# Side-chain changes in a nanobody designed against the Docking protein 3 PH domain

The target is the PH domain of Docking protein 3 from Gallus gallus.

Target sequence: PVKDGIIYVQHCKFGKRTWRKIRAQLFAASPFGVARMEKFDARDHGTVSDISLQRCARRVIRLSDCVSVGPMGTESCPKATAAFYLTTTEKNYVLAAEQRDEWIEQLCQLAF

Starting nanobody, numbered sequentially rather than by an antibody scheme: EVQLVESGGGLVQAGGSLRLSCVASGIGASIKNAAWYRQPPGNERDWVATIKGDRIFYADSVKGRFTVSRDNAKNTLYLQMNSLEPEDTATYYCWDLRRLIWGQGTLVTVSS

Predicted starting complex, target first:
């Protein structure tokens, strides 16, 4: 992967906004796959185990489906993070990361 | 360095039309991957539409009313806004998805 790290995904349940900690990996297009973000549920320290990734829900966002990425205001982000959005043809994501601008830059380089 | 300048905003009655322009200037300026965003008073910026190569994507709230086009000879991105409603009132921004730069914005006010 060209980028790998911990980010947070905002969920809205019952009108309440919460952040879920996940591991995200960015991949460039190659013979082994399309340009994409792979998302994994973070667990404890060591967060995502190697083999058990096959048992966890692995969600993939194809970056060819990405229509926008950009910074957003951060009213209630996790400590030391800043928010950004990732808009795709199917779903809009609100994300937060400690190195938010690096994630935006890398996503834009891979998608656009 | 590339700069984006929006224009064409103004006051318009509900049901009316406006055409916004976003001109890219500077060495190597071209608009290949760009988006229109809008910021309603007191709110965050919302995605409106994206041009990504030859593909154009719209937010559901503007589909059928707004049209994006590009003039490569003039390095200009257009947003044709028809059937305007008071909730379309916002400052409209151009966002270059590769260079990660915003224009200054142009204010659109739709009165009832």
């Amino acid at each position: 992967p060209v980028k790998d790290g911990i980010i947070y995904v905002q969920h809205c349940k019952f009108g309440k906004r919460t952040w879920r900690k996940i591991r995200a990996q960015l991949f460039a297009a190659s013979p082994f796959g399309v340009a994409r973000m792979e998302k994994f549920d973070a667990r404890d320290h060591g967060t995502v185990s190697d083999i058990s990734l096959q048992r966890c829900a692995r969600r993939v966002i194809r970056l060819s489906d990405c229509v926008s990425v950009g910074p957003m205001g951060t009213e209630s982000c996790p400590k030391a993070t800043a928010a950004f959005y990732l808009t795709t043809t199917e779903k809009n994501y609100v994300l937060a990361a400690e190195q938010r601008d690096e994630w935006i830059e890398q996503l834009c380089q891979l998608a656009f | 360095e590339v700069q984006l300048v929006e224009s064409g905003g103004g006051l318009v009655q509900a049901g009316g039309s406006l055409r916004l322009s976003c001109v890219a200037s500077g060495i190597g300026a071209s608009i290949k991957n760009a988006a229109w965003y809008r910021q309603p008073p007191g709110n965050e910026r919302d995605w409106v539409a994206t041009i990504k190569g030859d593909r154009i994507f719209y937010a559901d709230s503007v589909k059928g009313r707004f049209t994006v086009s590009r003039d490569n000879a003039k390095n200009t991105l257009y947003l044709q806004m028809n059937s305007l409603e008071p909730e379309d009132t916002a400052t409209y921004y151009c966002w270059d998805l590769r260079r990660l730069i915003w224009g200054q914005g142009t204010l659109v006010t739709v009165s009832s």

Every structure described here, and every gain, loss or lack of effect, is a computational estimate rather than a measurement.

Step 1. The binder receives Ala34→Met in CDR1 and Ile56→Leu in CDR2, where neither original residue is in steady contact with the target. Predicted affinity rises, and this variant becomes the template, the design on which further changes are made and against which they are judged. The new side chains make no steady contact either. Elsewhere, binder Asp46 gains a hydrogen bond to target Tyr85, and binder Arg98 settles against target Phe112, whose backbone loses its bond to binder Asn33. The benefit is probably indirect and cannot be assigned to either change alone.

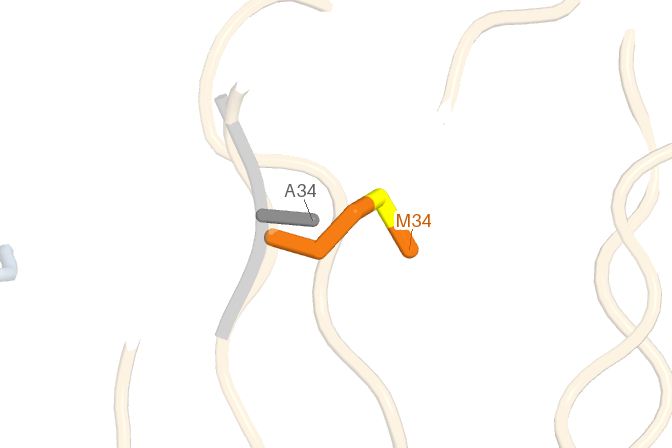
Ala34→Met, with no target residue near enough to draw; close-ups show old side chains in gray, new ones in orange and target residues in blue. These views use one predicted model apiece and draw its polar contacts as dashes; the text follows the consensus of the predictions, so the two can differ.

Step 2. Phe57→Tyr in CDR2 accompanies Leu97→Ile and Arg98→Leu in CDR3. Phe57 rests against target Val67 and Thr89, Leu97 touches target Ser68 and Phe112, and Arg98 both contacts Phe112 and hydrogen-bonds to its backbone. The combination is predicted to impair binding and is dropped. Tyr57 keeps both partners, but Ile97 loses Ser68 and Leu98 cannot form the side-chain hydrogen bond. Bonds around target Tyr85 also rearrange. The CDR3 losses are a plausible cause, although no change is isolated.

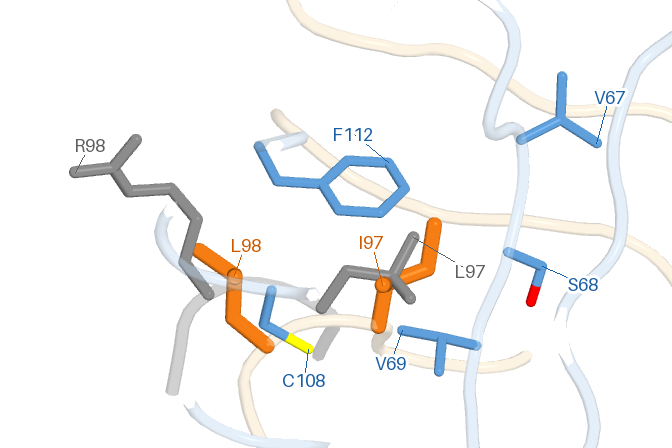
Leu97→Ile and Arg98→Leu near target Ser68, Cys108 and Phe112.

Step 3. Asn33→Ser alters a CDR1 residue lying against target Phe112, while Phe57→Ser removes the ring that covers target Val67 and Thr89. Predicted affinity falls sharply, and the template stands. Ser33 still touches Phe112, but Ser57 reaches only Val67, and binder Glu44 parts from target Met72. Serine is probably too small to cover the surface that the ring buried, though position 33 may share responsibility.

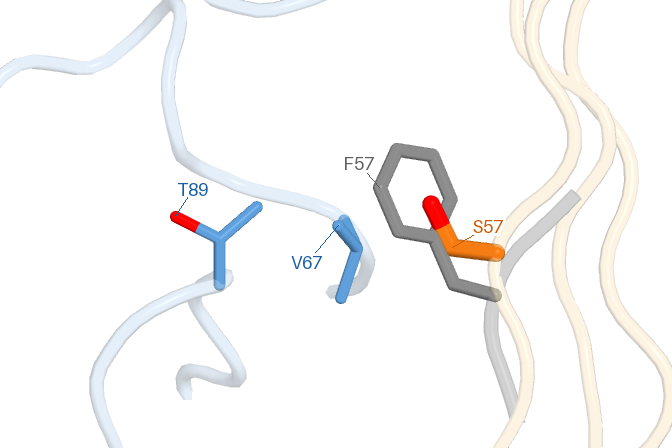
Phe57→Ser beside target Val67 and Thr89.

Step 4. Ala35→His in CDR1 is paired with Thr50→Phe in CDR2. Ala35 only grazes target Ser68, whereas Thr50 sits against target Val67, in the same strand, and hydrogen-bonds to its backbone. The predicted effect is strongly negative, and the pair is discarded. The variant cannot be placed reliably on the target, so its contacts are unknown. Two rings may crowd a space that suits small residues, and phenylalanine lacks the hydroxyl needed for the bond.

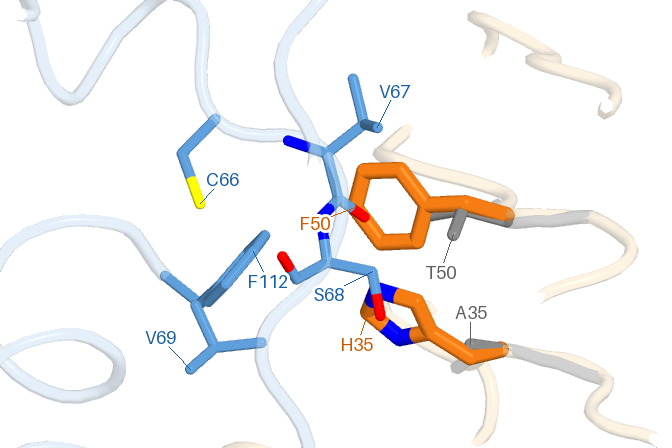
Thr50→Phe and Ala35→His, overlaid on the template's pose, near target Val67, Ser68 and Val69.

Step 5. The changes are Thr50→Leu, Lys52→Met and Arg98→Trp. All three original residues hydrogen-bond to the target backbone: Thr50 at Val67, Lys52 of CDR2 at Ser64 and Cys66, and Arg98 at Phe112, which Lys52 also touches. The variant is expected to be a much weaker binder and is not kept. No dependable model of the complex emerges. Exposed backbone groups need polar partners, which these largely hydrophobic replacements probably fail to supply.

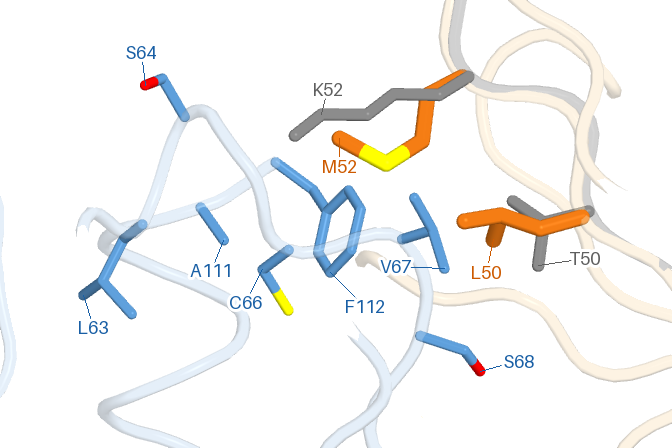
Lys52→Met and Thr50→Leu, overlaid on the template's pose, near target Ser64, Cys66, Val67 and Phe112.

Step 6. Asn33→Val, Thr50→His and Lys52→Glu alter the binder residues that together touch target Phe112 and bond to the backbone of Ser64, Cys66 and Val67. Predicted affinity falls, leaving the template in place. The binder shifts, and none of the new residues finds a steady partner. Its hydrogen bonds to target Tyr85 and its contact with target Thr89 also disappear. Unlike lysine, glutamate cannot donate hydrogen bonds to backbone carbonyls, which may contribute to the shift.

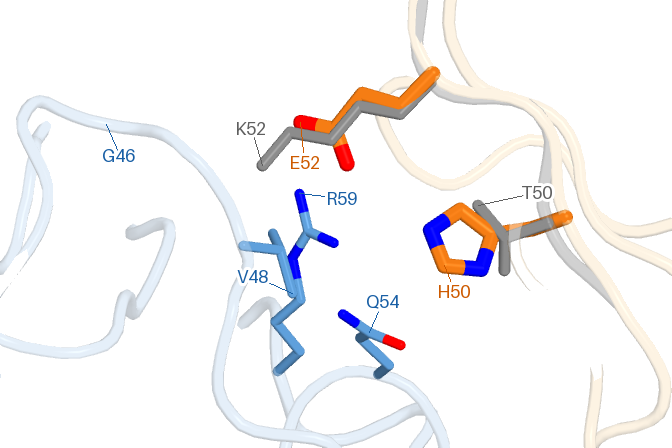
Lys52→Glu and Thr50→His, with the template overlaid on the variant's pose, near target Gly46, Val48, Gln54 and Arg59.

Step 7. Thr50→Met and Phe57→Ala are joined by Trp95→Gln in CDR3. Thr50 and Phe57 share target Val67, with Phe57 also reaching Thr89, while Trp95 lies over target Gly70 and Pro71 and hydrogen-bonds to the Val69 backbone. The set is predicted to impair binding severely and is abandoned. The resulting pose is too uncertain to interpret. All three original residues hold the same target strand, so several supports are probably removed at once.

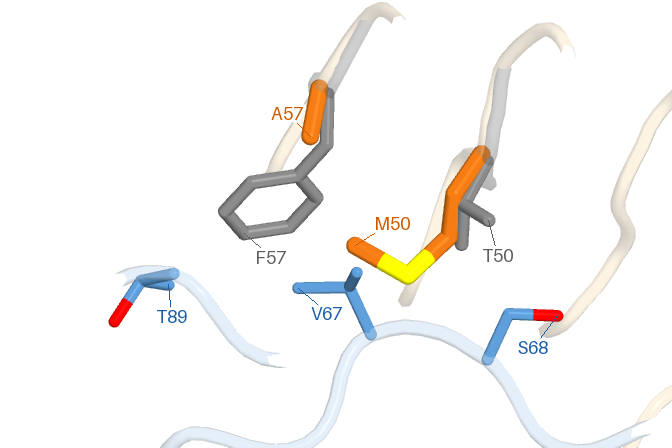
Thr50→Met and Phe57→Ala, overlaid on the template's pose, beside target Val67, Ser68 and Thr89.

Step 8. Thr50→Phe and Lys52→Asn replace the backbone partners of target Val67, Ser64 and Cys66, and Leu100→Arg replaces a CDR3 residue nestled against Ile104, Glu105 and Cys108 of a target helix. Predicted affinity falls steeply, and none of the changes is retained. No trustworthy arrangement is found. Arginine might in principle pair with Glu105, but any such gain seems outweighed by the loss of leucine's nonpolar fit, the altered CDR2, or both.

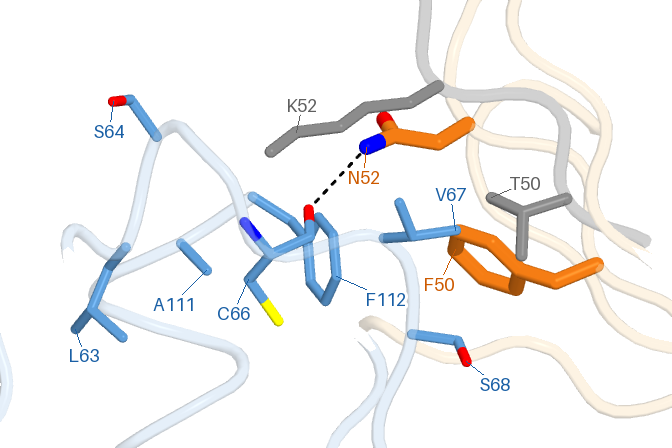
Lys52→Asn and Thr50→Phe near target Ser64, Cys66, Val67 and Phe112.

Step 9. This step combines Lys52→Tyr, at the residue bonded to target Ser64 and Cys66, with Trp95→Phe, at the residue spanning target Val69 to Pro71. A far weaker binder is expected, so the template is unchanged. Its placement on the target remains unresolved. Phenylalanine lacks the ring NH of tryptophan, and a tyrosine hydroxyl cannot serve several carbonyls as a lysine amine can, so lost hydrogen bonds are a reasonable explanation.

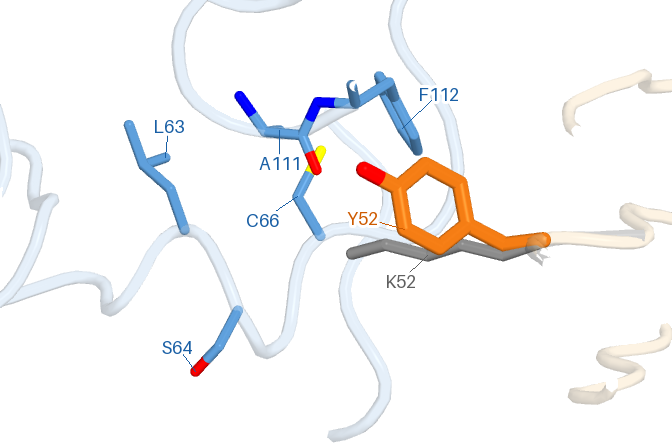
Lys52→Tyr, overlaid on the template's pose, near target Leu63, Ser64, Cys66 and Phe112.

Step 10. Asn33→Phe and Leu100→Tyr introduce rings where the binder meets target Phe112 and the helical patch of Ile104, Glu105 and Cys108, respectively. The predicted effect is large and negative, and the pair is set aside. Phe33 keeps the Phe112 contact, but Tyr100 no longer touches Glu105, and binder Trp47 loses target Ser68. A poor fit of tyrosine against the helix is plausible, although the two changes are not separated.

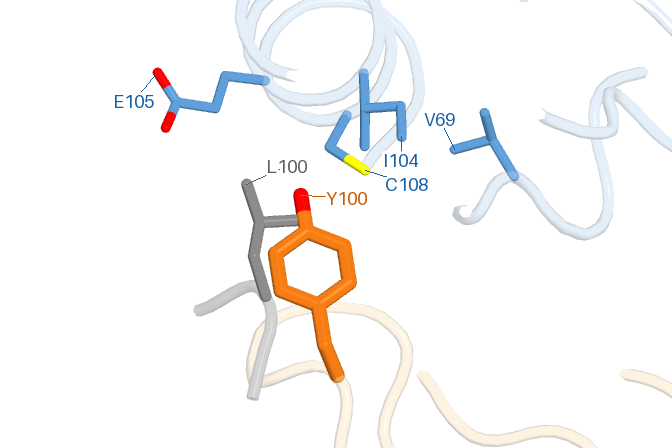
Leu100→Tyr near target Val69, Ile104, Glu105 and Cys108.

Step 11. Leu97→Phe alone enlarges the binder residue touching target Ser68 and Phe112. Predicted affinity is essentially unchanged, and the template keeps leucine. Phe97 has the same partners. Hydrogen bonds appear elsewhere to target Gly73, Gln109 and Phe112, while others to Tyr85 and Val69 vanish. The site appears to have room for a ring, with gains and losses roughly cancelling.

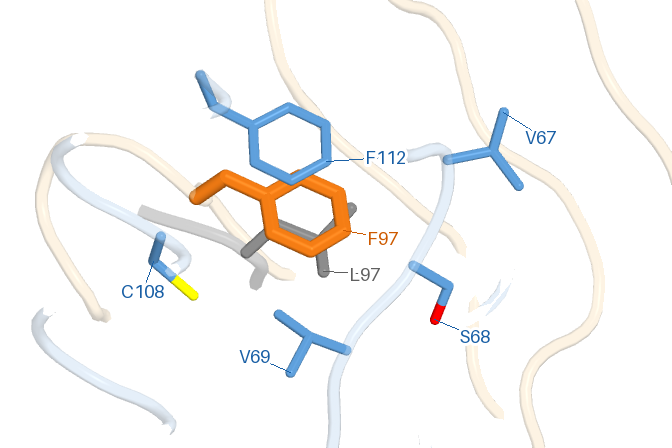
Leu97→Phe near target Ser68, Cys108 and Phe112.

Step 12. Leu100→Phe alone enlarges the binder residue facing target Ile104, Glu105 and Cys108. It is predicted to impair binding greatly and is not adopted. The complex cannot be modelled with confidence. Since both side chains are hydrophobic, shape is the likely problem: a rigid, flat ring may fit this helical surface less well than branched leucine.

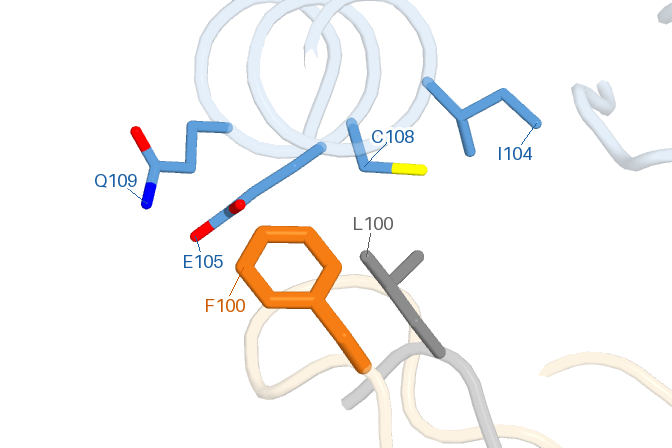
Leu100→Phe beside target Ile104, Glu105, Cys108 and Gln109.

Step 13. Phe57→Trp, Leu97→Phe and Leu100→Trp add bulk at three binder sites, which respectively touch target Val67 and Thr89, Ser68 and Phe112, and the helix around Ile104. Predicted affinity falls far below that of the template, which is retained. No reliable contacts can be assigned. Phe97 is neutral alone, and step 12 casts suspicion on a ring at position 100, but Trp57 may also contribute.

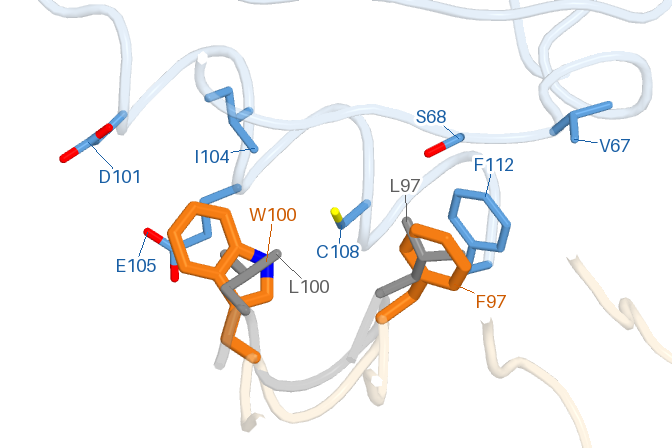
Leu97→Phe and Leu100→Trp near target Ser68, Ile104, Glu105, Cys108 and Phe112.

Step 14. Arg98→Thr shortens the residue bonded to target Phe112, and Leu100→Ile moves the branch point of the side chain against target Ile104, Glu105 and Cys108. The variant is expected to be a weaker binder and is dropped. Thr98 merely brushes Phe112, without the hydrogen bond, and Ile100 loses Ile104. Reduced reach at either position could account for the result.

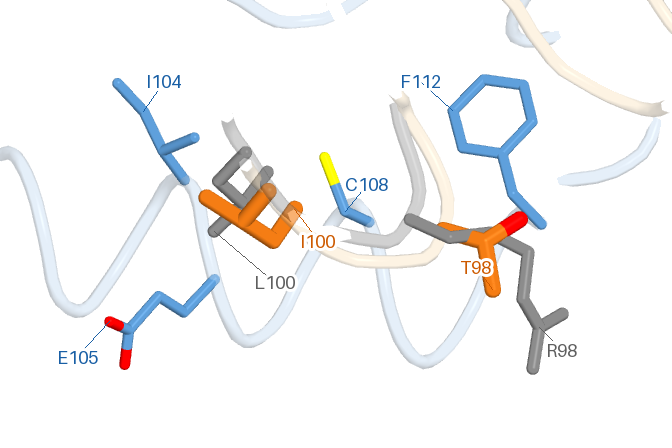
Leu100→Ile and Arg98→Thr near target Ile104, Glu105, Cys108 and Phe112.

Step 15. Phe57→Val puts a compact hydrophobic residue in place of the ring contacting target Val67 and Thr89. The predicted effect is negative, so phenylalanine stays. Val57 touches Val67 but not Thr89, like serine in step 3. This isolated change suggests that position 57 needs enough length to span both target residues.

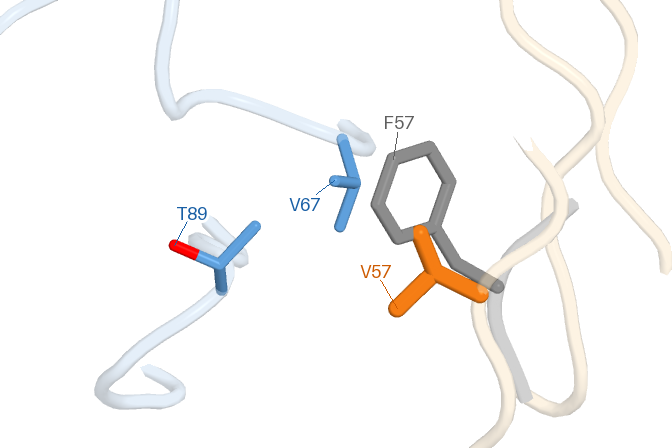
Phe57→Val beside target Val67 and Thr89.

Step 16. Thr50→Ile and Arg98→Glu replace residues hydrogen-bonded to the target backbone at Val67 and Phe112, respectively. Predicted affinity falls a long way, and neither change is carried forward. The models give no convincing binding mode. Isoleucine keeps threonine's branching without its hydroxyl, and glutamate reverses arginine's charge, so both bonds are probably lost. Their separate costs are unknown.

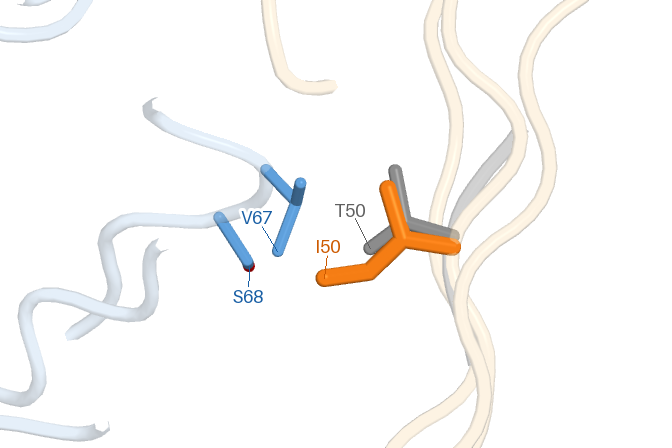
Thr50→Ile, overlaid on the template's pose, beside target Val67 and Ser68.

Step 17. Asn33→Tyr is the sole change, at the CDR1 residue resting against target Phe112. It is predicted to improve binding and enters the template. Tyr33 keeps that contact, although binder Arg98 loses its bond to the Phe112 backbone. A ring probably offers Phe112 a broader surface than a small amide does. This also suggests that Tyr100, more than Phe33, is the liability in step 10, though the hydroxyl of Tyr33 could matter too.

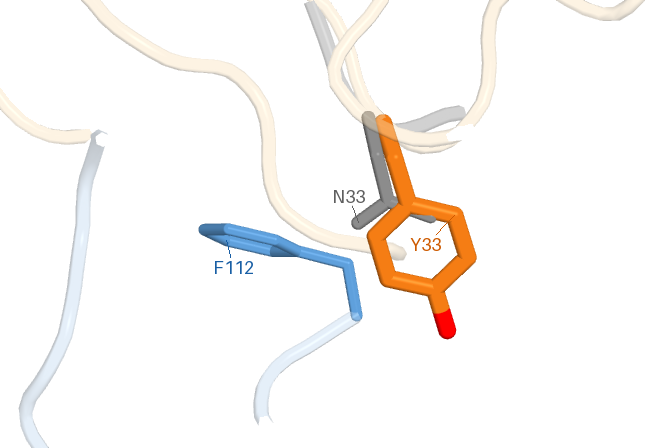
Asn33→Tyr beside target Phe112.

Step 18. Leu100→Phe is made on the template carrying Tyr33, again replacing the leucine against target Ile104, Glu105 and Cys108. The predicted effect is strongly negative, and leucine remains. Phe100 touches all three residues, but binder Trp102 loses target Pro71, and binder Glu44 moves away from the like-charged target Glu75. These differences do not readily explain so large a penalty, though they hint that the ring displaces other parts of the binder.

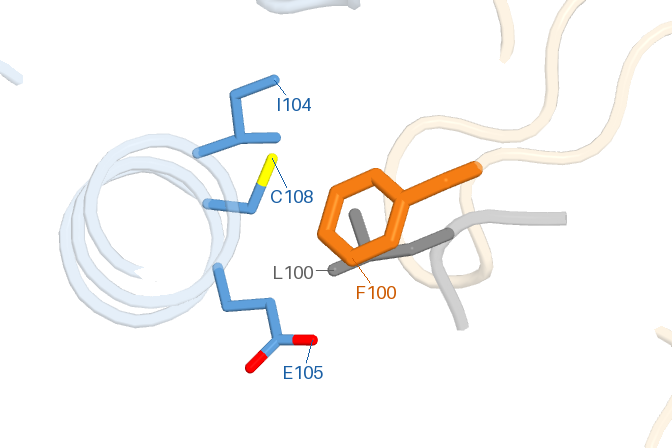
Leu100→Phe beside target Ile104, Glu105 and Cys108.

Step 19. Ile31→Val and Lys32→Asn alter CDR1 residues with no steady target contact, while Phe57→Tyr adds a hydroxyl to the ring over target Val67 and Thr89. The variant is expected to be a stronger binder, and all three changes are kept. Val31 and Asn32 still lack steady partners, and Tyr57 preserves both contacts. Binder Arg98 regains its bond to the target Phe112 backbone, while binder Lys52 loses one to target Ala111. The contacts do not reveal which change helps, but Tyr57 is evidently tolerated, consistent with the CDR3 changes causing the loss in step 2.

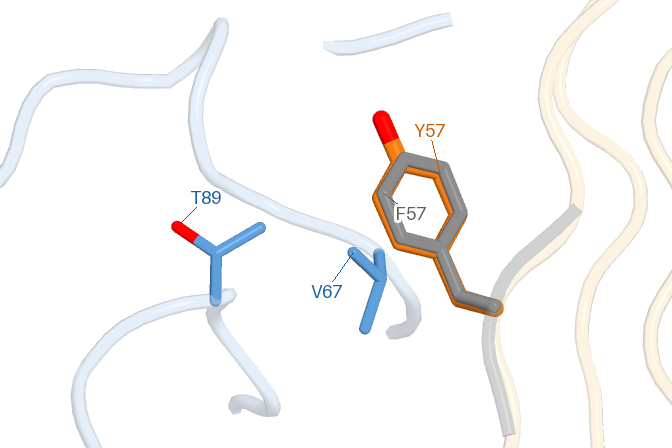
Phe57→Tyr beside target Val67 and Thr89.

The best design is that of step 19, carrying Ile31→Val, Lys32→Asn, Asn33→Tyr, Ala34→Met, Ile56→Leu and Phe57→Tyr. It is predicted to bind far better than the starting nanobody, and its interface is modelled with moderate confidence.

Final sequence: EVQLVESGGGLVQAGGSLRLSCVASGIGASVNYMAWYRQPPGNERDWVATIKGDRLYYADSVKGRFTVSRDNAKNTLYLQMNSLEPEDTATYYCWDLRRLIWGQGTLVTVSS

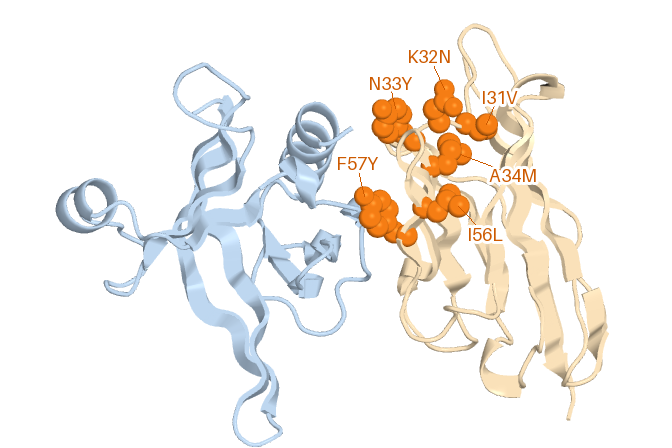
The final complex, with the target in pale blue, the binder in pale orange and side chains that differ from the start as orange spheres.

Against this target, the predictions favor a binder that offers hydrogen bonds to exposed backbone. Binder Thr50 serves target Val67, Lys52 serves Leu63, Ser64 and Cys66, Trp95 serves Val69, and Arg98 serves Phe112. Every variant replacing one of these donors has lower predicted affinity, although none is changed alone. Binder framework residues 37 and 44 to 47, never varied, extend the interface over target Ser68, Met72, Tyr85 and Thr87.

Around these bonds, the predictions favor closely fitted side chains on the binder: tyrosine at 33 against target Phe112, phenylalanine or tyrosine at 57 across target Val67 and Thr89, leucine or phenylalanine at 97, and leucine at 100 against the target helix. Changes just outside the interface, such as Met34 with Leu56, can also help. The predictions argue against bulky or nonpolar replacements at 50, removing the donors at 52, 95 and 98, short side chains at 57 and, most clearly, an aromatic ring at 100.